Editing a nanobody against a bacterial PPC domain

The target is a PPC domain-containing protein from Gammaproteobacteria: MNSKEMGSGPVLVVGYQAGSDCGGLSESNLSADKGNWLHYSVEVPAGMSSLQVNIAGGSGDADLYVREGSQPTLSSYDCRPWVDGNEESCSIDNPAATSWHISIYGYSDFSGVSLNAQWQP

The starting binder is a nanobody: QVQLQESGGGLVQPGGSLRLSCTASESISSFNAMGWYRQISGKERELVARIIRKYDEIDYSDSVKGRFTITRDNTKNTVYLQMNSLKRGDTAVYYCNAESYSSGKFSSIWGQGTQVTVSS

Modelled complex:
Amino acid sequence: MNSKEMGSGPVLVVGYQAGSDCGGLSESNLSADKGNWLHYSVEVPAGMSSLQVNIAGGSGDADLYVREGSQPTLSSYDCRPWVDGNEESCSIDNPAATSWHISIYGYSDFSGVSLNAQWQP
Amino acid sequence: QVQLQESGGGLVQPGGSLRLSCTASESISSFNAMGWYRQISGKERELVARIIRKYDEIDYSDSVKGRFTITRDNTKNTVYLQMNSLKRGDTAVYYCNAESYSSGKFSSIWGQGTQVTVSS
């Protein structure tokens, strides 16, 4: 697809912004014993339209927790998918411009899990 | 869109019992968690008991273990909280809560609350 506008129409308006506002966190080959936590955080800039957090892969049973502003606990979180297996994601619309804490809890021993967290304008 | 309707609150003597009910406007089998929180006057809302779909696990707060029992009836879309051996410290507004998750989107749904008062 490209500028196929025929005639006198206005140009494709590209309100393009540089991708310098995107960012996030990527970790691979994560492991923890049952009952233990891995803790991460990202600082989300103002004006972002989304924060996407995913864990995937590996073996065992890892549970994803996401919380605005402070570290999650087993009973304090803003998103906790609690689906079977290690394929879990949290999608936050219009995230606040503050720290976002991302934790992975070992419901059972797990290994080989990947984590990806990204915000986008 | 999902609505939660609590019932069963009231006034009871210390040592007495109450049974709370929470009926959802749609099937409860799809919720990731469903249960009860309470707000004691002057305090933040706290977990009382919840049923978690993953593993069918039940969480109780330490303050109610052995006295309160949560159960679920999927055919009636209802969760019950049986409260035995009630103490004055159990006086609170009790809120039904359900958590849903779909396509990466997490949400929490609350009932209006029902007052439980333990007083002689």

The site centers on the target's loop from L74 to D84, which presents Y77 and W82. Around it lie D61, D63, Y107 and a strand running through S89, S91 and D93. Residues are numbered sequentially along each chain, without an antibody numbering scheme. All structures and binding outcomes here are computed estimates, and none has been measured. Each design edits the running best, initially the starting nanobody.

1. Problem: Would K to N at position 54, in CDR2, make the binder better? Solution: Probably, yes, and the edit is kept. Binder K54 forms salt bridges with target D61, D63 and E88, while N54 makes no steady contact. Elsewhere, binder N32 trades a hydrogen bond to the target's P81 backbone for packing on W82, E99 gains a hydrogen bond to W82, and Y55 loses one to D61. Binder R50 also leaves the like-charged target R80. These rearrangements may outweigh the lost salt bridges.

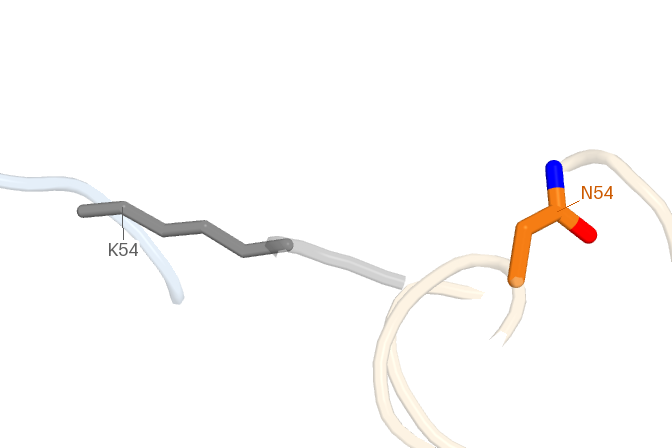
K to N at position 54, with the old side chain gray and the new orange; target residues, blue in close-ups, are too distant to appear here. Only one of the repeated predictions is pictured each time, with dashes for its possible hydrogen bonds; the text goes by what most predictions agree on, which may be fewer bonds.

2. Problem: Is R to L at position 50, in CDR2, harmful or helpful to the complex? Solution: Very harmful, by prediction. Leucine still packs on target W82 but cannot keep arginine's hydrogen bond to Y77. The pose shifts, and binder N32 and E99 lose W82 despite gaining other contacts. A purely nonpolar side chain may suit this spot poorly.

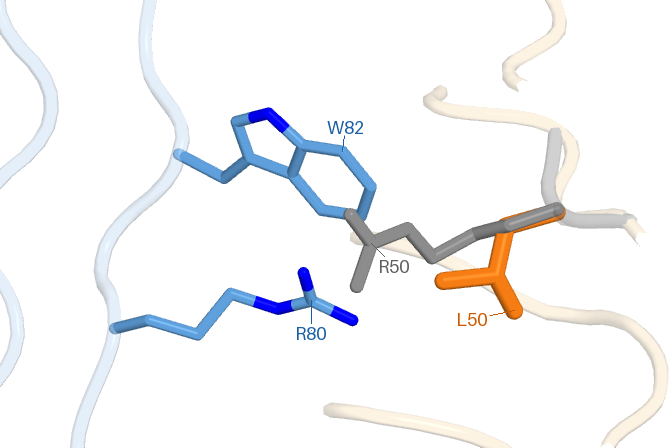
R to L at position 50, with target R80 and W82.

3. Problem: What happens to binding with I to L at position 52, in CDR2, and Y to R at position 101, in CDR3? Solution: It probably deteriorates sharply. In the running best, binder I52 packs on target W82, while Y101 lies against P81 and V83 and hydrogen-bonds to S89. The variant has no reliable pose, and either edit could be responsible.

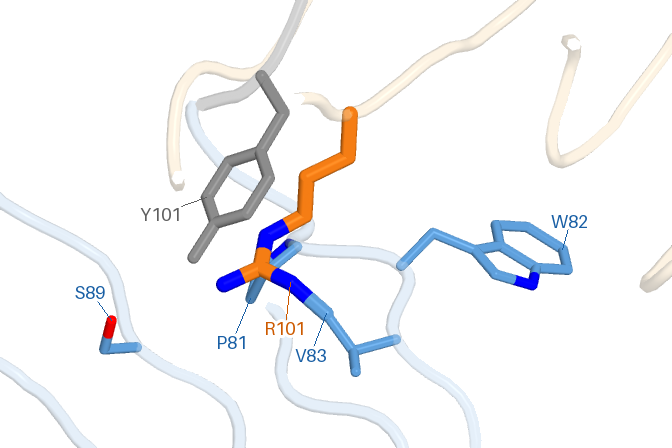
Y to R at position 101, with target P81, W82, V83 and S89.

4. Problem: Would A to L at position 33, in CDR1, make the binder better? Solution: Probably not; it looks unchanged, so alanine stays. Both side chains pack on target W82, and binder Y37 gains a hydrogen bond to the backbone of target S75. There seems to be room for leucine but little reward.

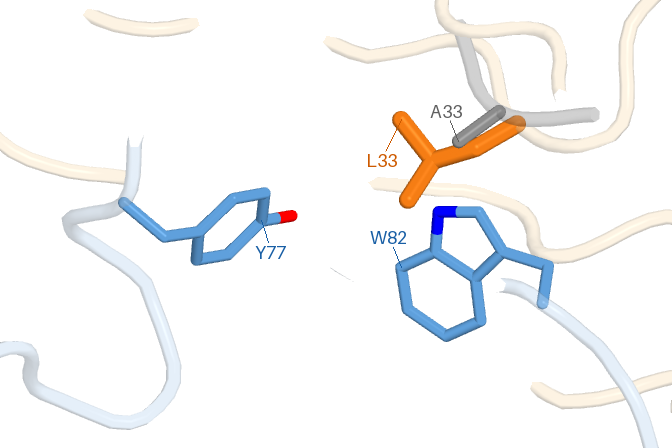
A to L at position 33, with target Y77 and W82.

5. Problem: Are N to Y at position 32, Y to K at position 101 and G to D at position 104 harmful or helpful together? Solution: Predicted to be very harmful, with no dependable pose. The edits touch the binder's CDR1 packing on target W82, its CDR3 grip on P81, V83 and S89, and a backbone hydrogen bond to S91. This design cannot separate their effects.

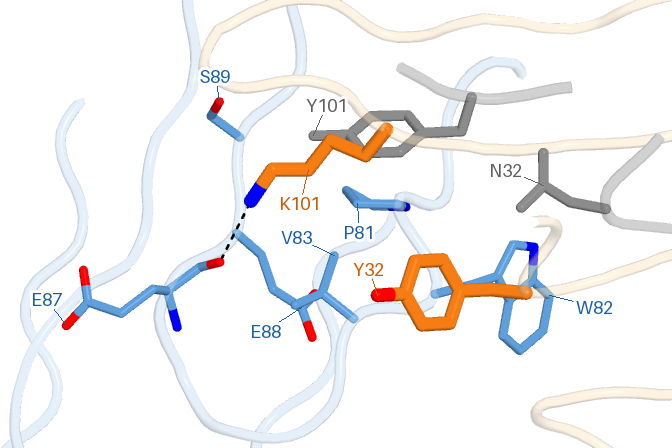
Y to K at position 101 and N to Y at position 32, with target P81, W82, V83, E87, E88 and S89.

6. Problem: What happens to binding with E to I at position 99, in CDR3? Solution: It probably weakens greatly. Binder E99 hydrogen-bonds to both target Y77 and W82, whereas isoleucine only grazes D78 in a different pose. Those two rings carry polar groups, which likely need a partner here.

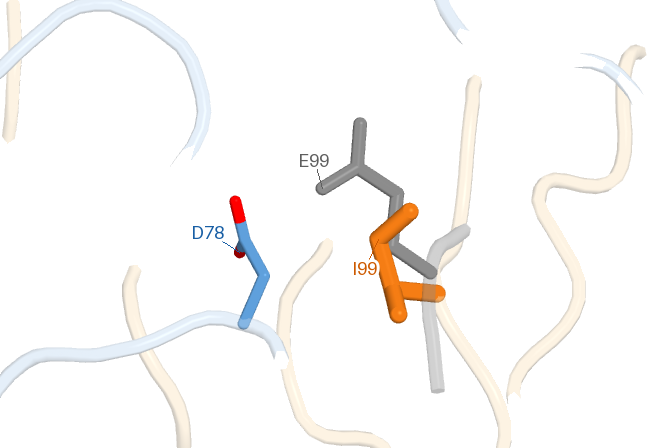
E to I at position 99, with target D78.

7. Problem: Would N to W at position 32 make the binder better? Solution: Probably not; it looks far worse, and no convincing pose emerges. Binder N32 already rests against target W82, so a rigid double ring may crowd that spot.

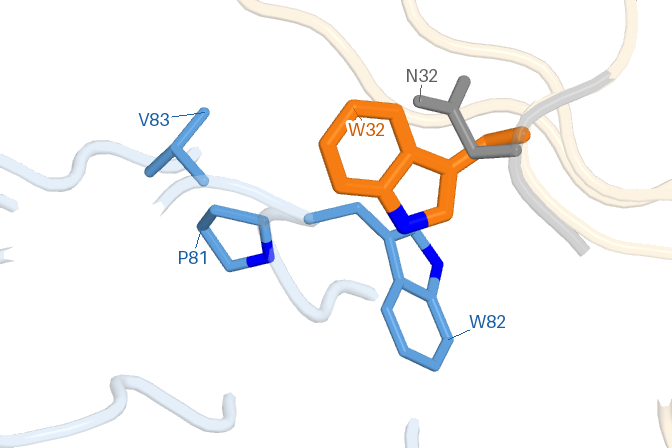
N to W at position 32, with target P81, W82 and V83.

8. Problem: Are R to V at position 50 and F to Y at position 106, in CDR3, harmful or helpful? Solution: The model finds the pair very harmful and cannot place the binder reliably. Valine cannot make R50's hydrogen bond to target Y77, and tyrosine adds a hydroxyl to a ring that lies along target residues 77 to 80. The valine result echoes design 2, but neither edit is isolated.

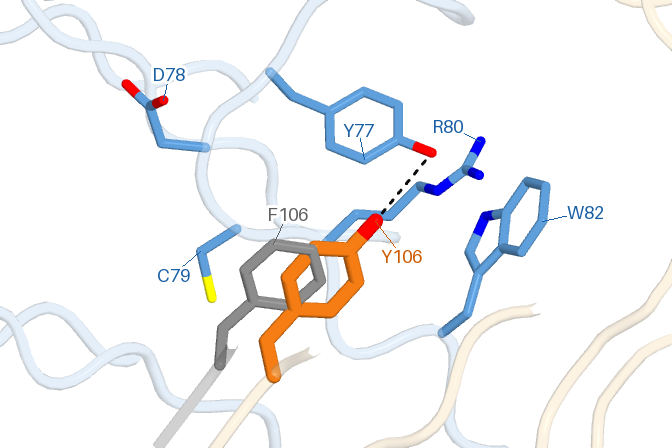
F to Y at position 106, with target Y77, D78, C79, R80 and W82.

9. Problem: What happens to binding with Y to F at position 101? Solution: It probably deteriorates. Phenylalanine keeps the packing on target P81 and V83 and adds W82, but loses the hydrogen bonds to S89's side chain and backbone. Only a hydroxyl is removed, which suggests that those bonds matter.

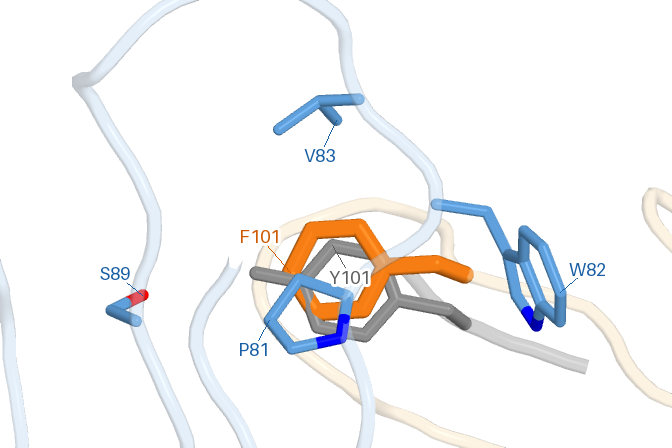
Y to F at position 101, with target P81, W82, V83 and S89.

10. Problem: Would N to Y at position 32, alone, make the binder better? Solution: Probably not; it looks much worse, with no trustworthy pose. As with tryptophan, an aromatic ring may fit badly beside target W82. This edit could by itself account for design 5.

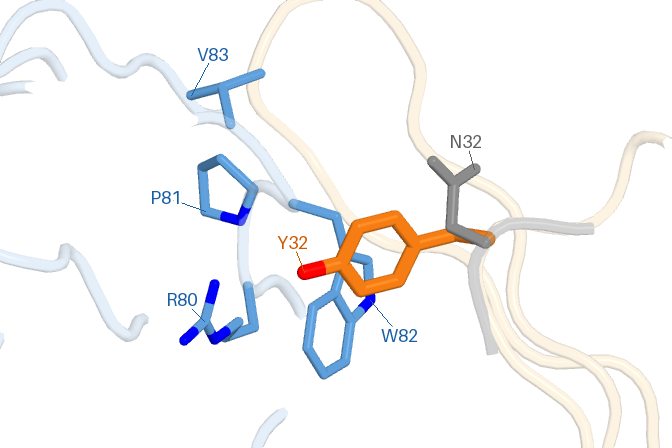
N to Y at position 32, with target R80, P81, W82 and V83.

11. Problem: Are E to H at position 99 and Y to L at position 101 harmful or helpful? Solution: Strongly harmful in the prediction, which settles on no pose. Histidine may not reproduce glutamate's bonds to target Y77 and W82, and leucine has no hydroxyl for S89. Their shares of the loss are unknown.

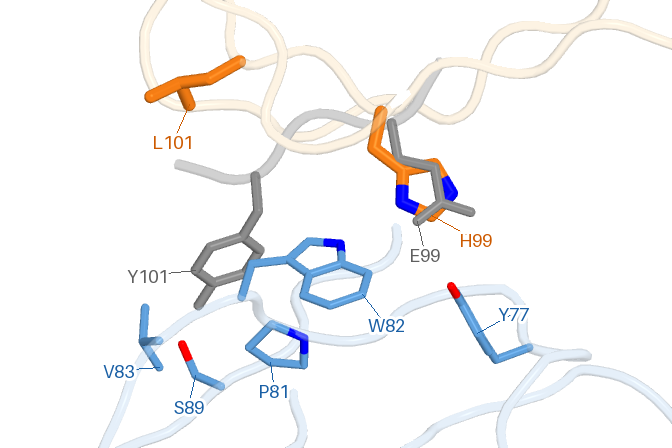
E to H at position 99 and Y to L at position 101, with target Y77, P81, W82, V83 and S89.

12. Problem: What happens to binding with I to L at position 52, I to T at position 58 and Y to F at position 101? Solution: It probably falls steeply, and the pose is uncertain. Phenylalanine alone costs less, so the CDR2 edits likely add harm. Binder I52 packs on target W82 and I58 has no steady contact, but either change could matter.

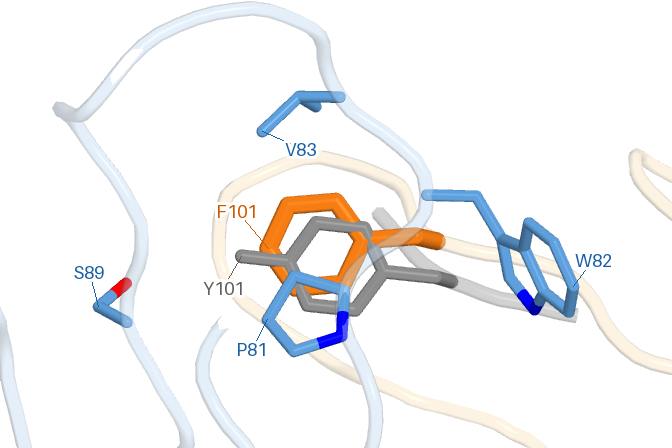
Y to F at position 101, with target P81, W82, V83 and S89.

13. Problem: Would Y to R at position 55, in CDR2, and G to H at position 104 make the binder better? Solution: Probably, yes, and both are carried forward. Binder Y55 has no steady contact, while R55 forms salt bridges with target D61, D63 and D84 and packs on Y107, despite nearing R80. H104 keeps the backbone bond to target S91 and adds a hydrogen bond to S89. Binder N54 now bonds to target D84, and E57 engages Y107. Charge matching is a plausible cause, though the edits come together.

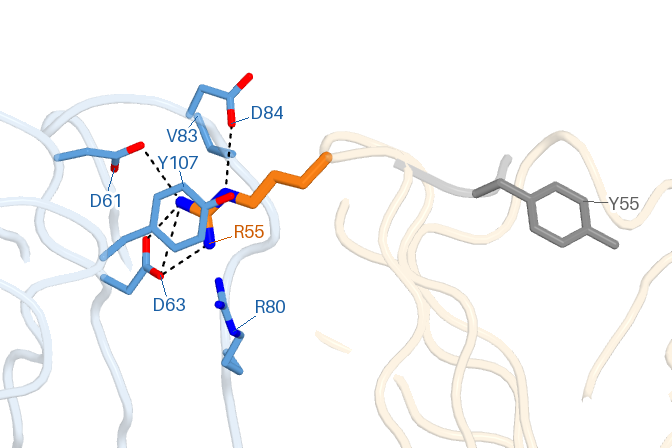
Y to R at position 55, with target D61, D63, R80, V83, D84 and Y107.

14. Problem: Is E to P at position 99 harmful or helpful? Solution: Predicted to be very harmful, leaving no credible pose. Proline cannot make the side-chain hydrogen bonds to target Y77 and W82, and it may also distort the base of CDR3.

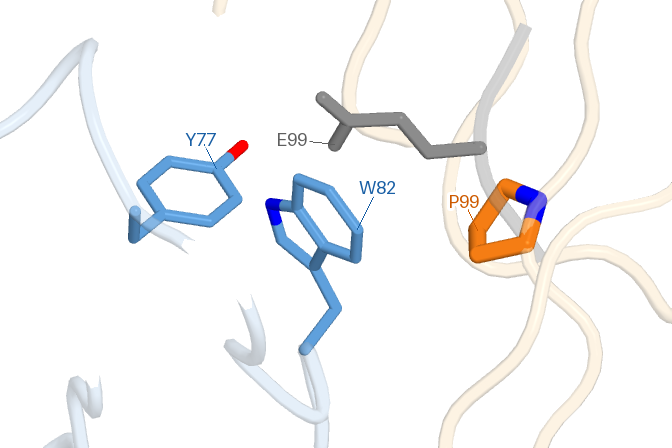
E to P at position 99, with target Y77 and W82.

15. Problem: What happens to binding with N to Y at position 54, E to Q at position 99 and H to G at position 104? Solution: It probably improves, and this becomes the running best. Binder Y54 gives up asparagine's hydrogen bonds to target D84 and the W82 backbone, but packs across W82, V83 and D84 and bonds to R80. Q99 keeps the bonds to Y77 and W82, so they seem not to need a charge. G104 loses S89 and keeps S91. The broader packing may help, but no edit can be credited alone.

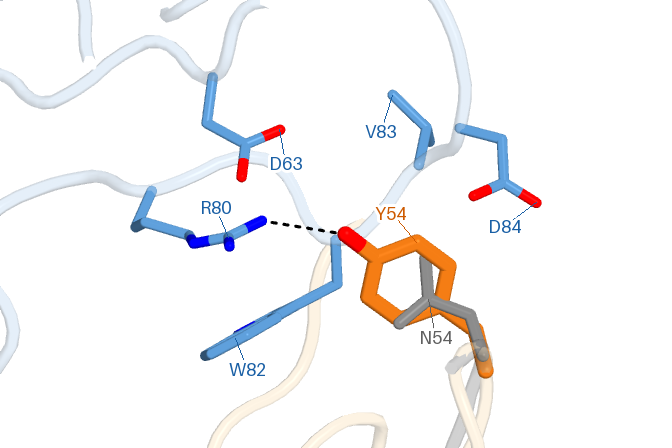
N to Y at position 54, with target D63, R80, W82, V83 and D84.

16. Problem: Would N to L at position 32 and Y to W at position 54 make the binder better? Solution: Probably not; it looks far worse and lacks a reliable pose. Both positions press on target W82. Leucine removes a polar group, while tryptophan adds bulk and lacks tyrosine's hydroxyl, so either could disrupt the fit.

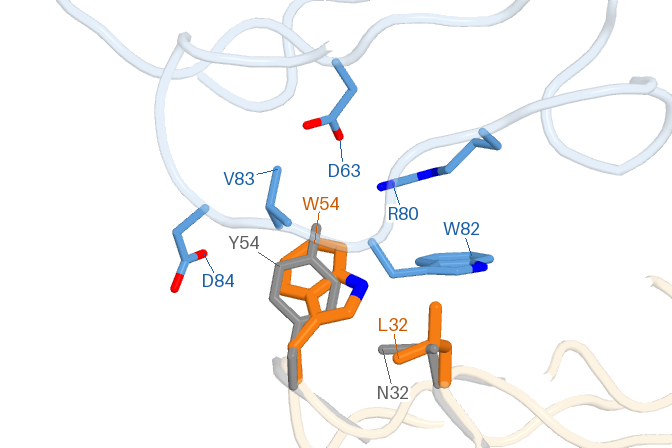
Y to W at position 54 and N to L at position 32, with target D63, R80, W82, V83 and D84.

17. Problem: Are N to K at position 32, R to Q at position 50 and Y to T at position 54 harmful or helpful? Solution: Neither; the prediction is roughly neutral, and the running best stands. Binder K32 still packs on target W82. Q50 loses the hydrogen bonds to Y77 and the L74 backbone, only brushing Y77 and W82. T54 trades tyrosine's contacts for a bond to the W82 backbone. The contacts do not explain why so little changes.

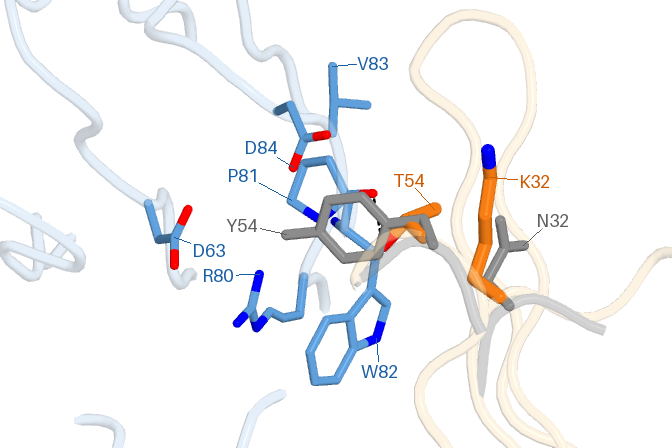
Y to T at position 54 and N to K at position 32, with target D63, R80, P81, W82, V83 and D84.

The best overall is design 15, which differs from the start by Y54, R55 and Q99. It is predicted to bind far better, with a confidently modelled interface: QVQLQESGGGLVQPGGSLRLSCTASESISSFNAMGWYRQISGKERELVARIIRYRDEIDYSDSVKGRFTITRDNTKNTVYLQMNSLKRGDTAVYYCNAQSYSSGKFSSIWGQGTQVTVSS

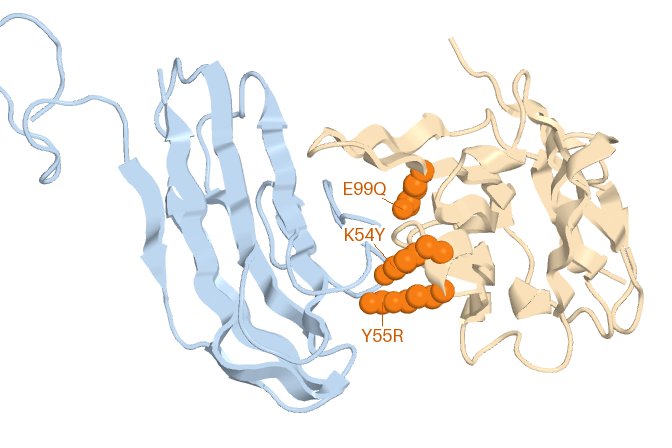
The final complex, with the target pale blue, the binder pale orange and the side chains that differ from the start as orange spheres.

The predictions favor a binder that surrounds target W82, here with N32, A33, I52, Y54 and Y101. Position 99 does best with glutamine or glutamate, bonding to target Y77 and W82, and position 101 with tyrosine, whose hydroxyl reaches S89. Arginine at 55 complements the target's D61, D63 and D84, although its benefit is seen only alongside another edit. Binder F106 covers target residues 77 to 80, G104 pairs with the backbone of S91, and K105 meets D93. Position 50 appears to prefer a polar side chain, and position 54 accepts several kinds. The predictions argue against aromatic rings at 32, leucine at 50, isoleucine or proline at 99, and removing the hydroxyl at 101.